Redesigning a minibinder against shikimate kinase

The target is shikimate kinase from Candidatus Roizmanbacteria, or possibly one domain of it.

Target sequence: MDNLILIGLKNCGKTTLARKISDHFKMYLIKIDDLIEKQHAKDKKEKLTFREIFKKWGKDYFRSLETRILKEIERNKLKEIVVDCGGGVPMREENRQILKKIGKVVFIDLDKEINFIRIMNNGIPAFFKYKNDPKKSFVEYEKERRALYGKLADYIIRIKNESPEEILKKIIKLKIFNV

The site spans helices, strands and loops. It includes nonpolar and aromatic side chains, such as the target's Met27, Tyr28, Ile30, Leu35 and Ile81, and charged ones, such as its Lys38, Lys42 and Glu80. A 72-residue minibinder meets it mainly with its second helix.

Starting binder: MEDLRELEREFARAHGIDDPIDRVKVGMALRTGLLSPSIEAAMAARSDPEARRVRERFERQYRRAQRRRRRQ

Co-folded model of the target and the binder:
Amino acid sequence: MDNLILIGLKNCGKTTLARKISDHFKMYLIKIDDLIEKQHAKDKKEKLTFREIFKKWGKDYFRSLETRILKEIERNKLKEIVVDCGGGVPMREENRQILKKIGKVVFIDLDKEINFIRIMNNGIPAFFKYKNDPKKSFVEYEKERRALYGKLADYIIRIKNESPEEILKKIIKLKIFNV
Amino acid sequence: MEDLRELEREFARAHGIDDPIDRVKVGMALRTGLLSPSIEAAMAARSDPEARRVRERFERQYRRAQRRRRRQ
């Protein structure tokens, strides 16, 4: 059974879907951000959420933890895992190469208008470039990431209003694990 | 019914496992029945009663997971 890697924009529904995949295929769910928190706590003796780590220690440090964790997953030859990646993980070329070695990459491609609404429900993100024009900020953010996600992915699942159960059925129909 | 997330934590604590990937390997054994050599080594390194009790609970859940994977 191959490993499965989920990528997608912030609030695309990856986490809920990852749990359903884990339950259906009896795979172990790895959330990269949870491992980042644990690694940081071990290294710095400081318990922070992944968002607090990013804010306090910065982007380069956070990306270094992402890469370190991916290298460890690959090195340890972990099998029968579903990996829930933070949206920034695929932005580093080294990470893209490692992800392809770990397993099959599935891009959860939520309709961009629905995704924008979901993101904005939590307030304007700190990474939005134009604070007075959140829609323009989102368009730039998603365009860059979508291009990289589309190029990286082995499978693209396009969603609008499908339930998590309906999306799981689409993934089962792909026969990713039909070896 | 055993809470596998709590058993993972108790097993890791009792066996001195603090590395995040080694914690994942404990969880994988409990959920998928895949036991890594590094976790076997950690079990063999401990003989204290607390570690032994947690290991017995771990082995019961690991055996259940192995049965499921044999059936697919």

All structures and binding effects here are computed predictions, not measurements. Each candidate carries mutations in the binder and is compared with the parent sequence, the best design up to that point.

Problem. Binder Arg31 hydrogen-bonds to target Ser22, forms a salt bridge with Asp23 and rests against Tyr28. Binder Gln72, at the chain's end, has no lasting contact. Is predicted binding lower or higher after R31H and Q72R?

Solution. Higher, and this candidate becomes the parent sequence. His31 keeps only the contact with target Tyr28. Arg72 lies against target Lys26, hydrogen-bonds to its backbone and pairs with Glu80. These additions may outweigh the lost polar contacts, though neither mutation is tested alone.

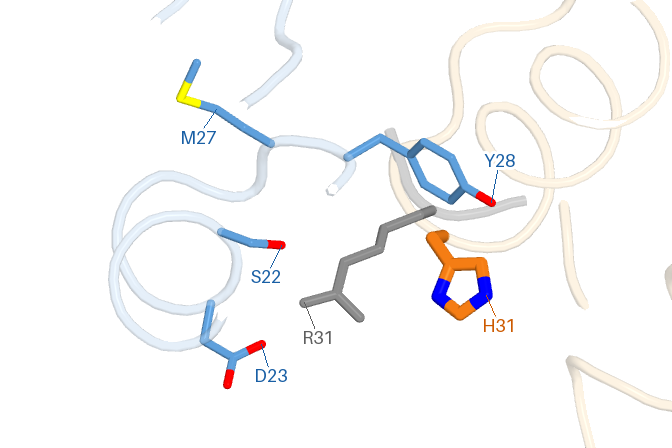
R31H beside target Ser22, Asp23 and Tyr28, with the old side chain gray, the new one orange and target residues blue. The close-ups each come from a single predicted structure, whose polar contacts are dashed; the text follows the consensus of the predictions, so the two can differ.

Problem. Binder Val24 sits against target Tyr28, Ile30 and Leu35, binder Met28 against target Tyr28, Leu78 and Ile81, and binder Arg72 against target Lys26 and Glu80. Does modelled binding get worse or better with V24E, M28F and R72Q?

Solution. Much worse, most likely, and no reliable complex emerges. Burying a charge among nonpolar groups at position 24 is a plausible cause, but the rigid ring at 28 and the missing charge at 72 may contribute.

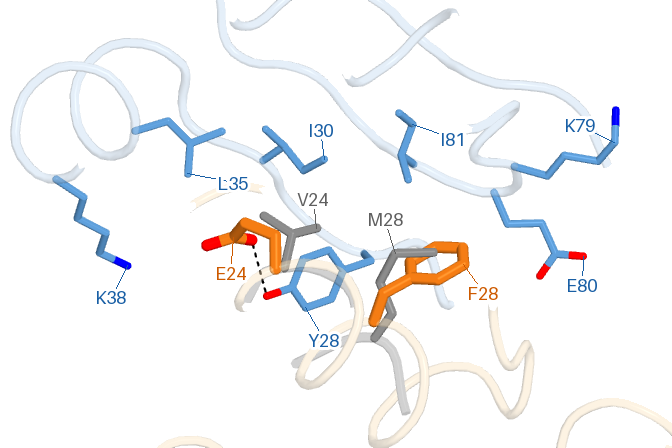
V24E and M28F near target Tyr28, Ile30, Leu35 and Ile81.

Problem. Binder Gly27, in the second helix, only grazes target Tyr28. Is G27Y a predicted upgrade?

Solution. No, a large downgrade. Tyr27 meets target Tyr28 and hydrogen-bonds to the backbone of Lys26, but the binder shifts. Despite some new contacts elsewhere, binder Pro20, Ile21 and Val24 lose target Gln39, Glu72 and Leu35, respectively. Glycine's lack of a side chain probably lets the helix sit close.

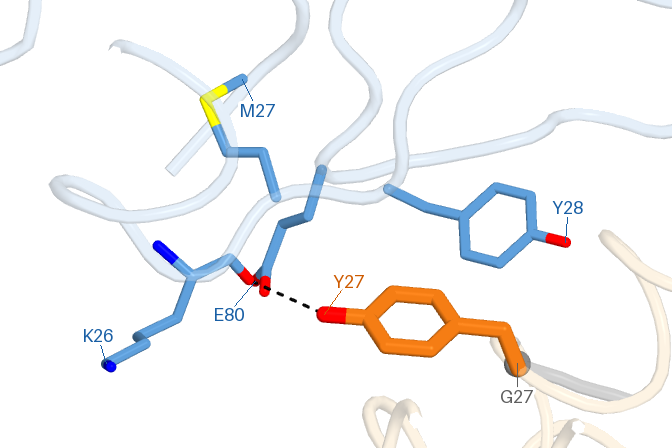
G27Y near target Lys26 and Tyr28, with the old binder laid onto the new pose.

Problem. Binder Lys25 hydrogen-bonds to target Asn76 and lies along Asn76 and Leu78. Binder Leu34 touches target Glu80. Does the K25R, L34F variant lose predicted affinity?

Solution. Yes, affinity is lost. Arg25 keeps the hydrogen bond but not the packing, and Phe34 finds no stable partner. Binder Met28 also leaves target Leu78. Reduced packing may explain the loss, although small contacts appear elsewhere and the mutations' effects cannot be separated.

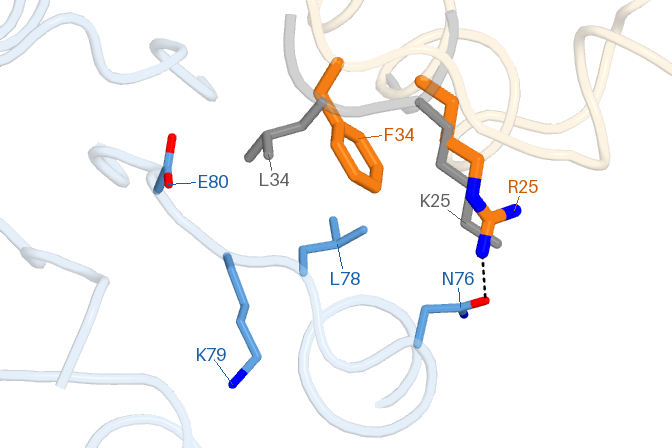
K25R and L34F near target Asn76, Leu78 and Glu80.

Problem. Binder Thr32 rests on target Met27 and Tyr28. Which direction does computed affinity move with T32V?

Solution. Nowhere; it stays about level, and the parent sequence is kept. Valine is similar in size and touches the same residues, suggesting that threonine's hydroxyl matters little here.

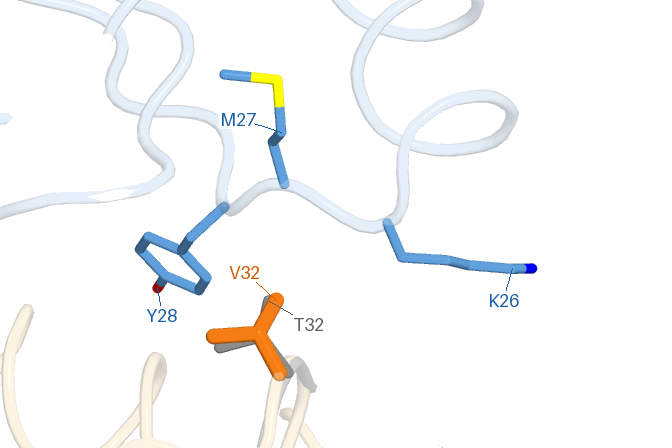
T32V beside target Met27 and Tyr28.

Problem. Binder Glu8 now just brushes target Tyr28, while binder Ile21 contacts target Glu72 and Asn76. Is predicted binding lower or higher after E8M and I21M?

Solution. Lower. Met8 remains marginal, and Met21 keeps target Glu72 while exchanging Asn76 for Ile73. A flexible chain may fit less well than branched isoleucine, but the contacts give no clear explanation.

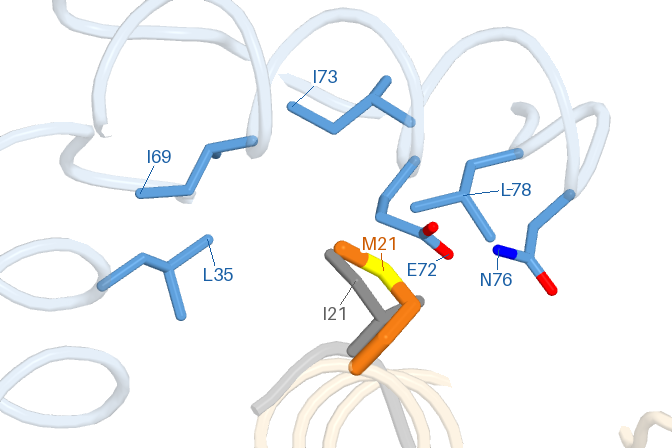
I21M near target Glu72, Ile73 and Asn76.

Problem. Binder Thr32 still rests on target Met27 and Tyr28. Does modelled binding get worse or better with T32L?

Solution. Better, most likely, and Leu32 joins the parent sequence. It touches the same two residues. Elsewhere, binder Asp18 gains target Lys42 and binder Pro20 gains target Leu35, while binder Met28 and Leu34 lose packing against target Leu78 and Glu80. Since valine makes no difference, leucine's longer nonpolar reach is the likely advantage.

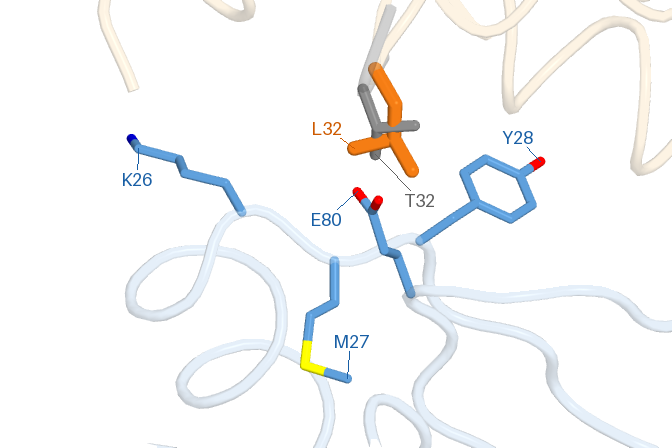
T32L beside target Met27 and Tyr28.

Problem. Binder Glu8 has no consistent partner, binder Arg23 presses against the like-charged target Lys38, and binder Lys25 contacts target Asn76 and Leu78. Is the combination of E8Q, R23Y and K25R a predicted upgrade?

Solution. Yes, an upgrade, and all three carry forward. Gln8 hydrogen-bonds to target Tyr28, Tyr23 lies against target Lys38, and Arg25 retains just the hydrogen bond to target Asn76. Binder Ile21 gains target Ile73, while binder Asp18 loses a salt bridge to target Lys42. Relieved repulsion and the new hydrogen bond could both help, but no mutation is isolated. K25R has now appeared in both a loss and a gain.

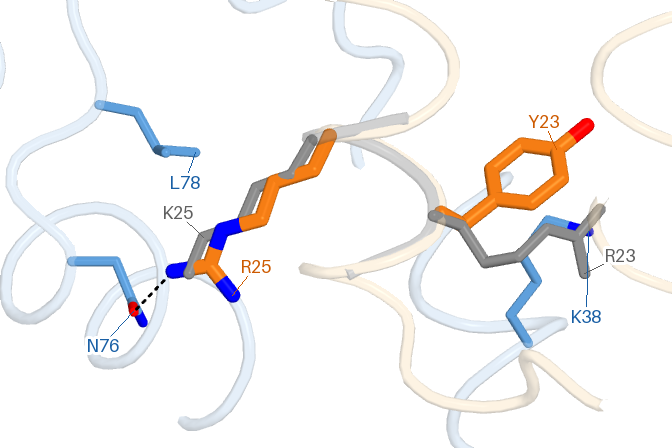
K25R and R23Y near target Lys38, Asn76 and Leu78.

Problem. Binder Met28 nestles against target Tyr28 and Ile81. Does the M28Q variant lose predicted affinity?

Solution. Yes, a great deal, and the binder has no dependable placement. Glutamine is about as long as methionine, so the likely trouble is a polar amide losing its water against a nonpolar surface.

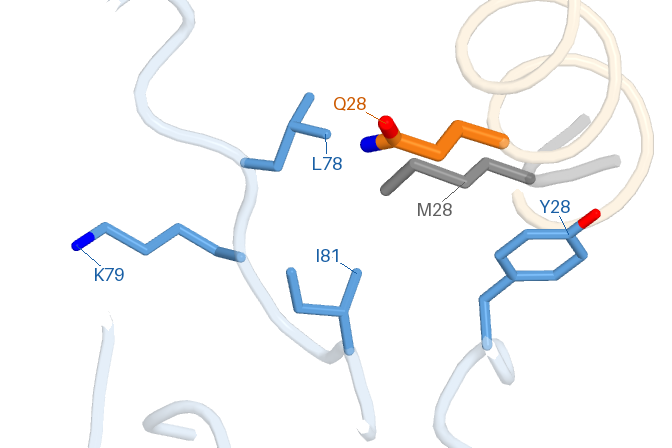
M28Q near target Tyr28 and Ile81, with the variant laid onto the earlier design's pose.

Problem. Binder Arg9, in the first helix, makes no persistent target contact. Which direction does computed affinity move with R9E?

Solution. It essentially stays put, so Arg9 remains. Glu9 forms a salt bridge with target Lys38, but a pair exposed to water may gain little overall.

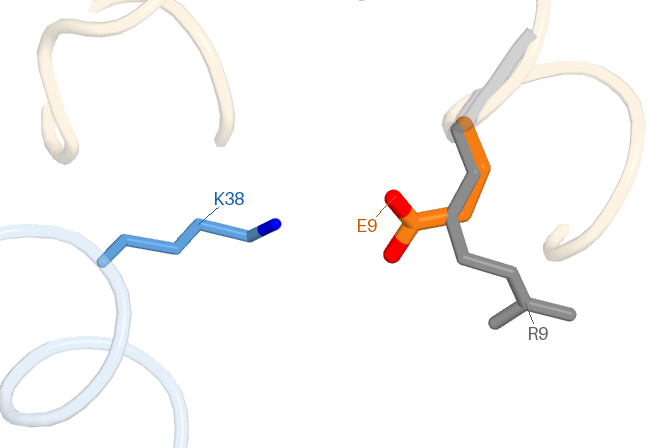
R9E beside target Lys38.

Problem. Binder Arg5 sits near the like-charged target Arg19, and binder Ile21 contacts target Glu72, Ile73 and Asn76. Is predicted binding lower or higher after R5I and I21V?

Solution. Far lower, with no trustworthy bound structure. Removing a repulsion might be expected to help, so shortening residue 21 is a suspect, though R5I could also be responsible.

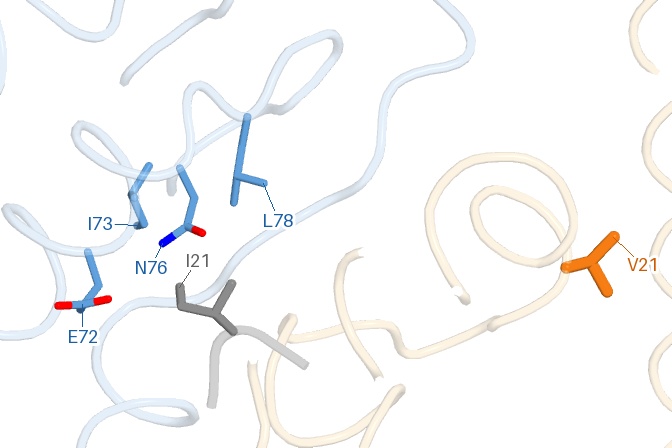
I21V near target Glu72, Ile73 and Asn76, with the variant laid onto the earlier design's pose.

Problem. Binder Asp19, in the loop before the second helix, forms a salt bridge with target Lys42. Does modelled binding get worse or better with D19W?

Solution. Much worse, most likely; the binder's position becomes uncertain. Tryptophan cannot make the salt bridge. Aspartate just before a helix also often caps it by accepting backbone hydrogen bonds, a role that may be lost here.

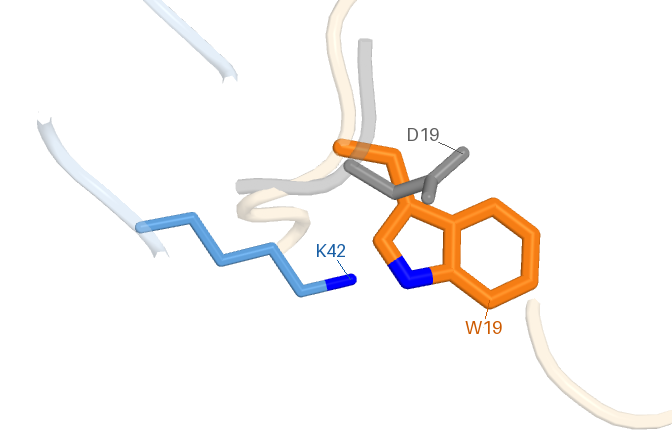
D19W near target Lys42, with the variant laid onto the earlier design's pose.

Problem. Binder Asp18 touches target Lys42, binder Ile21 touches target Glu72, Ile73 and Asn76, and binder Met28 touches target Tyr28 and Ile81. Is the combination of D18E, I21R and M28G a predicted upgrade?

Solution. No, a steep downgrade, without a credible complex. Two nonpolar side chains disappear together. Losing methionine could be enough, given M28Q, but the blame cannot be divided.

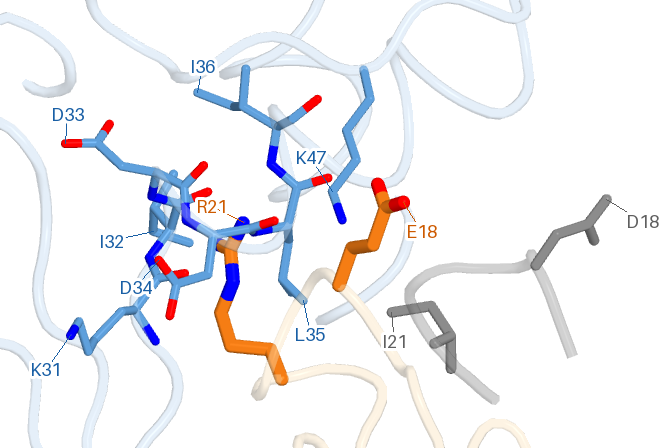
I21R and D18E with target Asp33, Asp34 and Leu35, the variant laid onto the earlier design's pose.

Problem. Binder Asp19 still pairs with target Lys42. Does the D19E variant lose predicted affinity?

Solution. Yes, heavily, and no convincing binding arrangement remains. Glutamate keeps the charge and adds just one methylene group. Together with D19W, this suggests that aspartate's short geometry matters, whether for the salt bridge or for shaping the start of the helix.

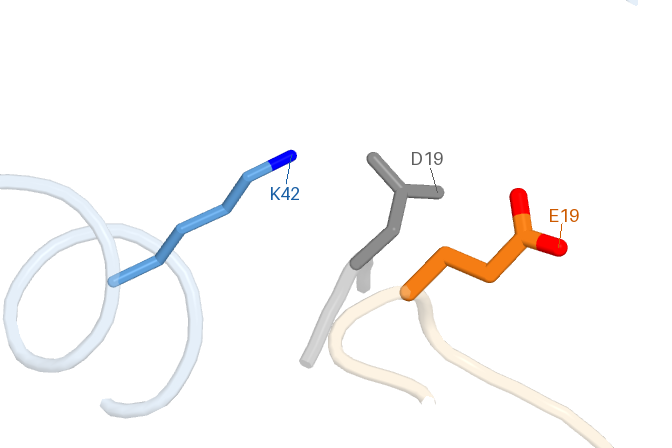
D19E near target Lys42, with the variant laid onto the earlier design's pose.

Problem. Binder Pro20 fits against target Leu35, Lys38, Gln39 and Ile69. Binder Met28 contacts target Tyr28 and Ile81, and binder Arg72 pairs with target Glu80. Which direction does computed affinity move with P20L, M28F and R72T?

Solution. Sharply downward. Leu20 loses target Gln39, Phe28 keeps methionine's partners, and Thr72 gives up the salt bridge. Binder Ile21 also slips off target Ile73. Proline may brace the helix's first turn, but any of the three mutations could contribute.

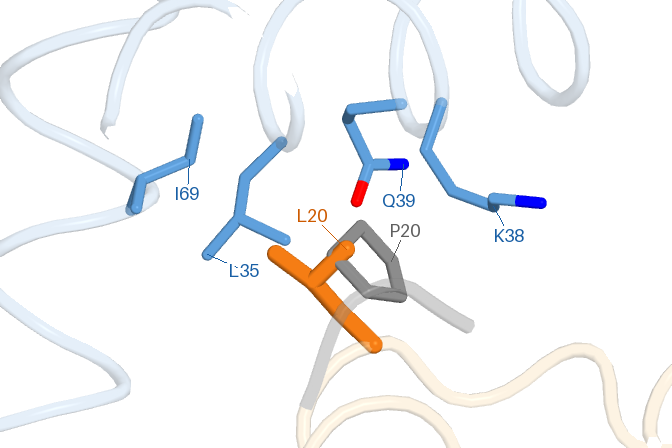
P20L among target Leu35, Lys38, Gln39 and Ile69.

Problem. Binder Leu32 covers target Met27 and Tyr28. Is predicted binding lower or higher after L32Y?

Solution. Far lower. Tyr32 keeps both partners, adds target Lys26 and hydrogen-bonds to the backbone of target Ser22, while binder Ile21 gains target Leu78. These contacts do not explain the drop. Perhaps the ring is too bulky for a spot that suits leucine.

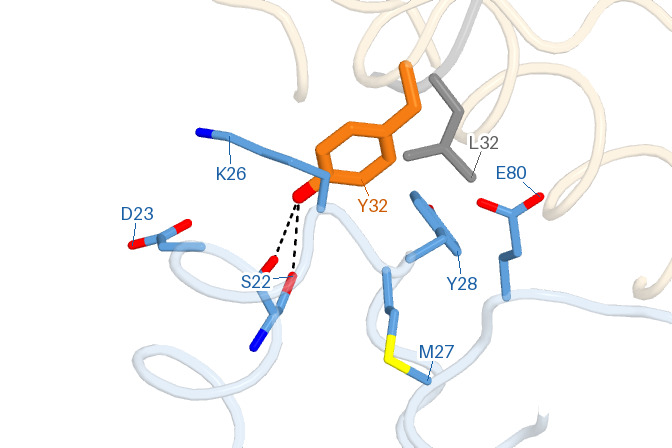
L32Y near target Ser22, Lys26, Met27 and Tyr28.

Problem. Binder Leu34, in a loop, skims target Glu80. Does modelled binding get worse or better with L34R?

Solution. Most likely neither, so Leu34 stays. Arg34 forms a salt bridge with target Glu80, but binder Arg69 and Arg72 already pair with that residue, which may leave little to gain.

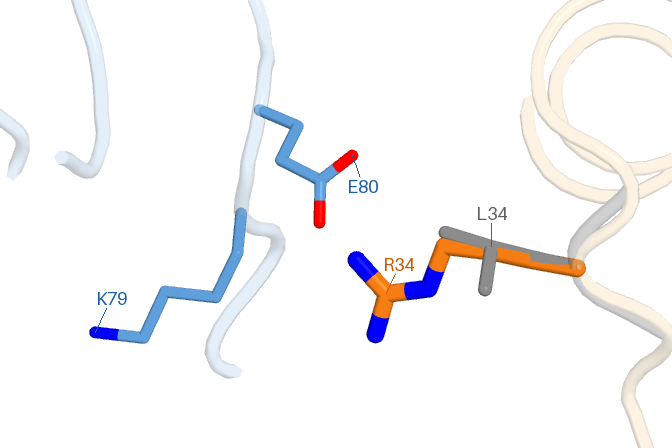
L34R near target Lys79 and Glu80.

The best design overall carries E8Q, R23Y, K25R, R31H, T32L and Q72R. It is predicted to bind far better than the starting design, with a confidently modelled interface.

Final binder: MEDLRELQREFARAHGIDDPIDYVRVGMALHLGLLSPSIEAAMAARSDPEARRVRERFERQYRRAQRRRRRR

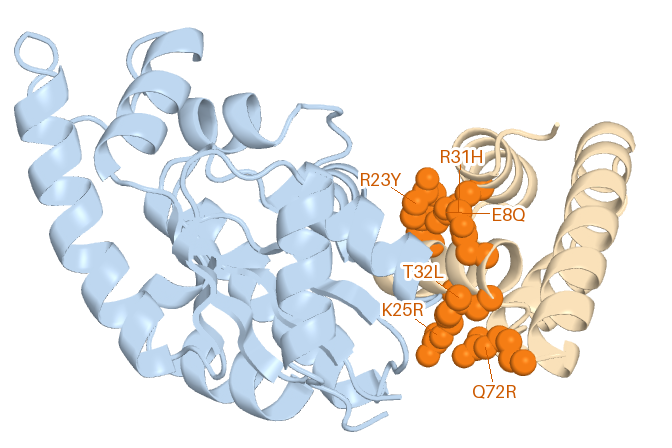
The final complex, with the target pale blue, the binder pale orange and side chains that differ from the start as orange spheres.

The predictions favor a close-fitting second helix with moderately sized nonpolar side chains. Binder Val24, Met28 and Leu32 surround target Tyr28, with Gly27 apparently leaving room to approach. Binder Pro20 and Ile21 extend the packing toward target Leu35, Ile69 and Ile73, and Asp19 pairs with target Lys42. Single mutations support keeping Asp19, Gly27, Met28 and Leu32; the evidence for Pro20, Ile21 and Val24 comes only from combinations.

Around this core, the favored binder offers Gln8 and His31 to target Tyr28, uncharged Tyr23 to target Lys38, Arg25 to target Asn76, and Arg69 and Arg72 to target Glu80, though their individual worth is unresolved. The predictions argue against tyrosine at binder positions 27 and 32, a polar side chain at 28, and even a conservative replacement at 19. Extra salt bridges from positions 9 and 34 bring no clear predicted benefit.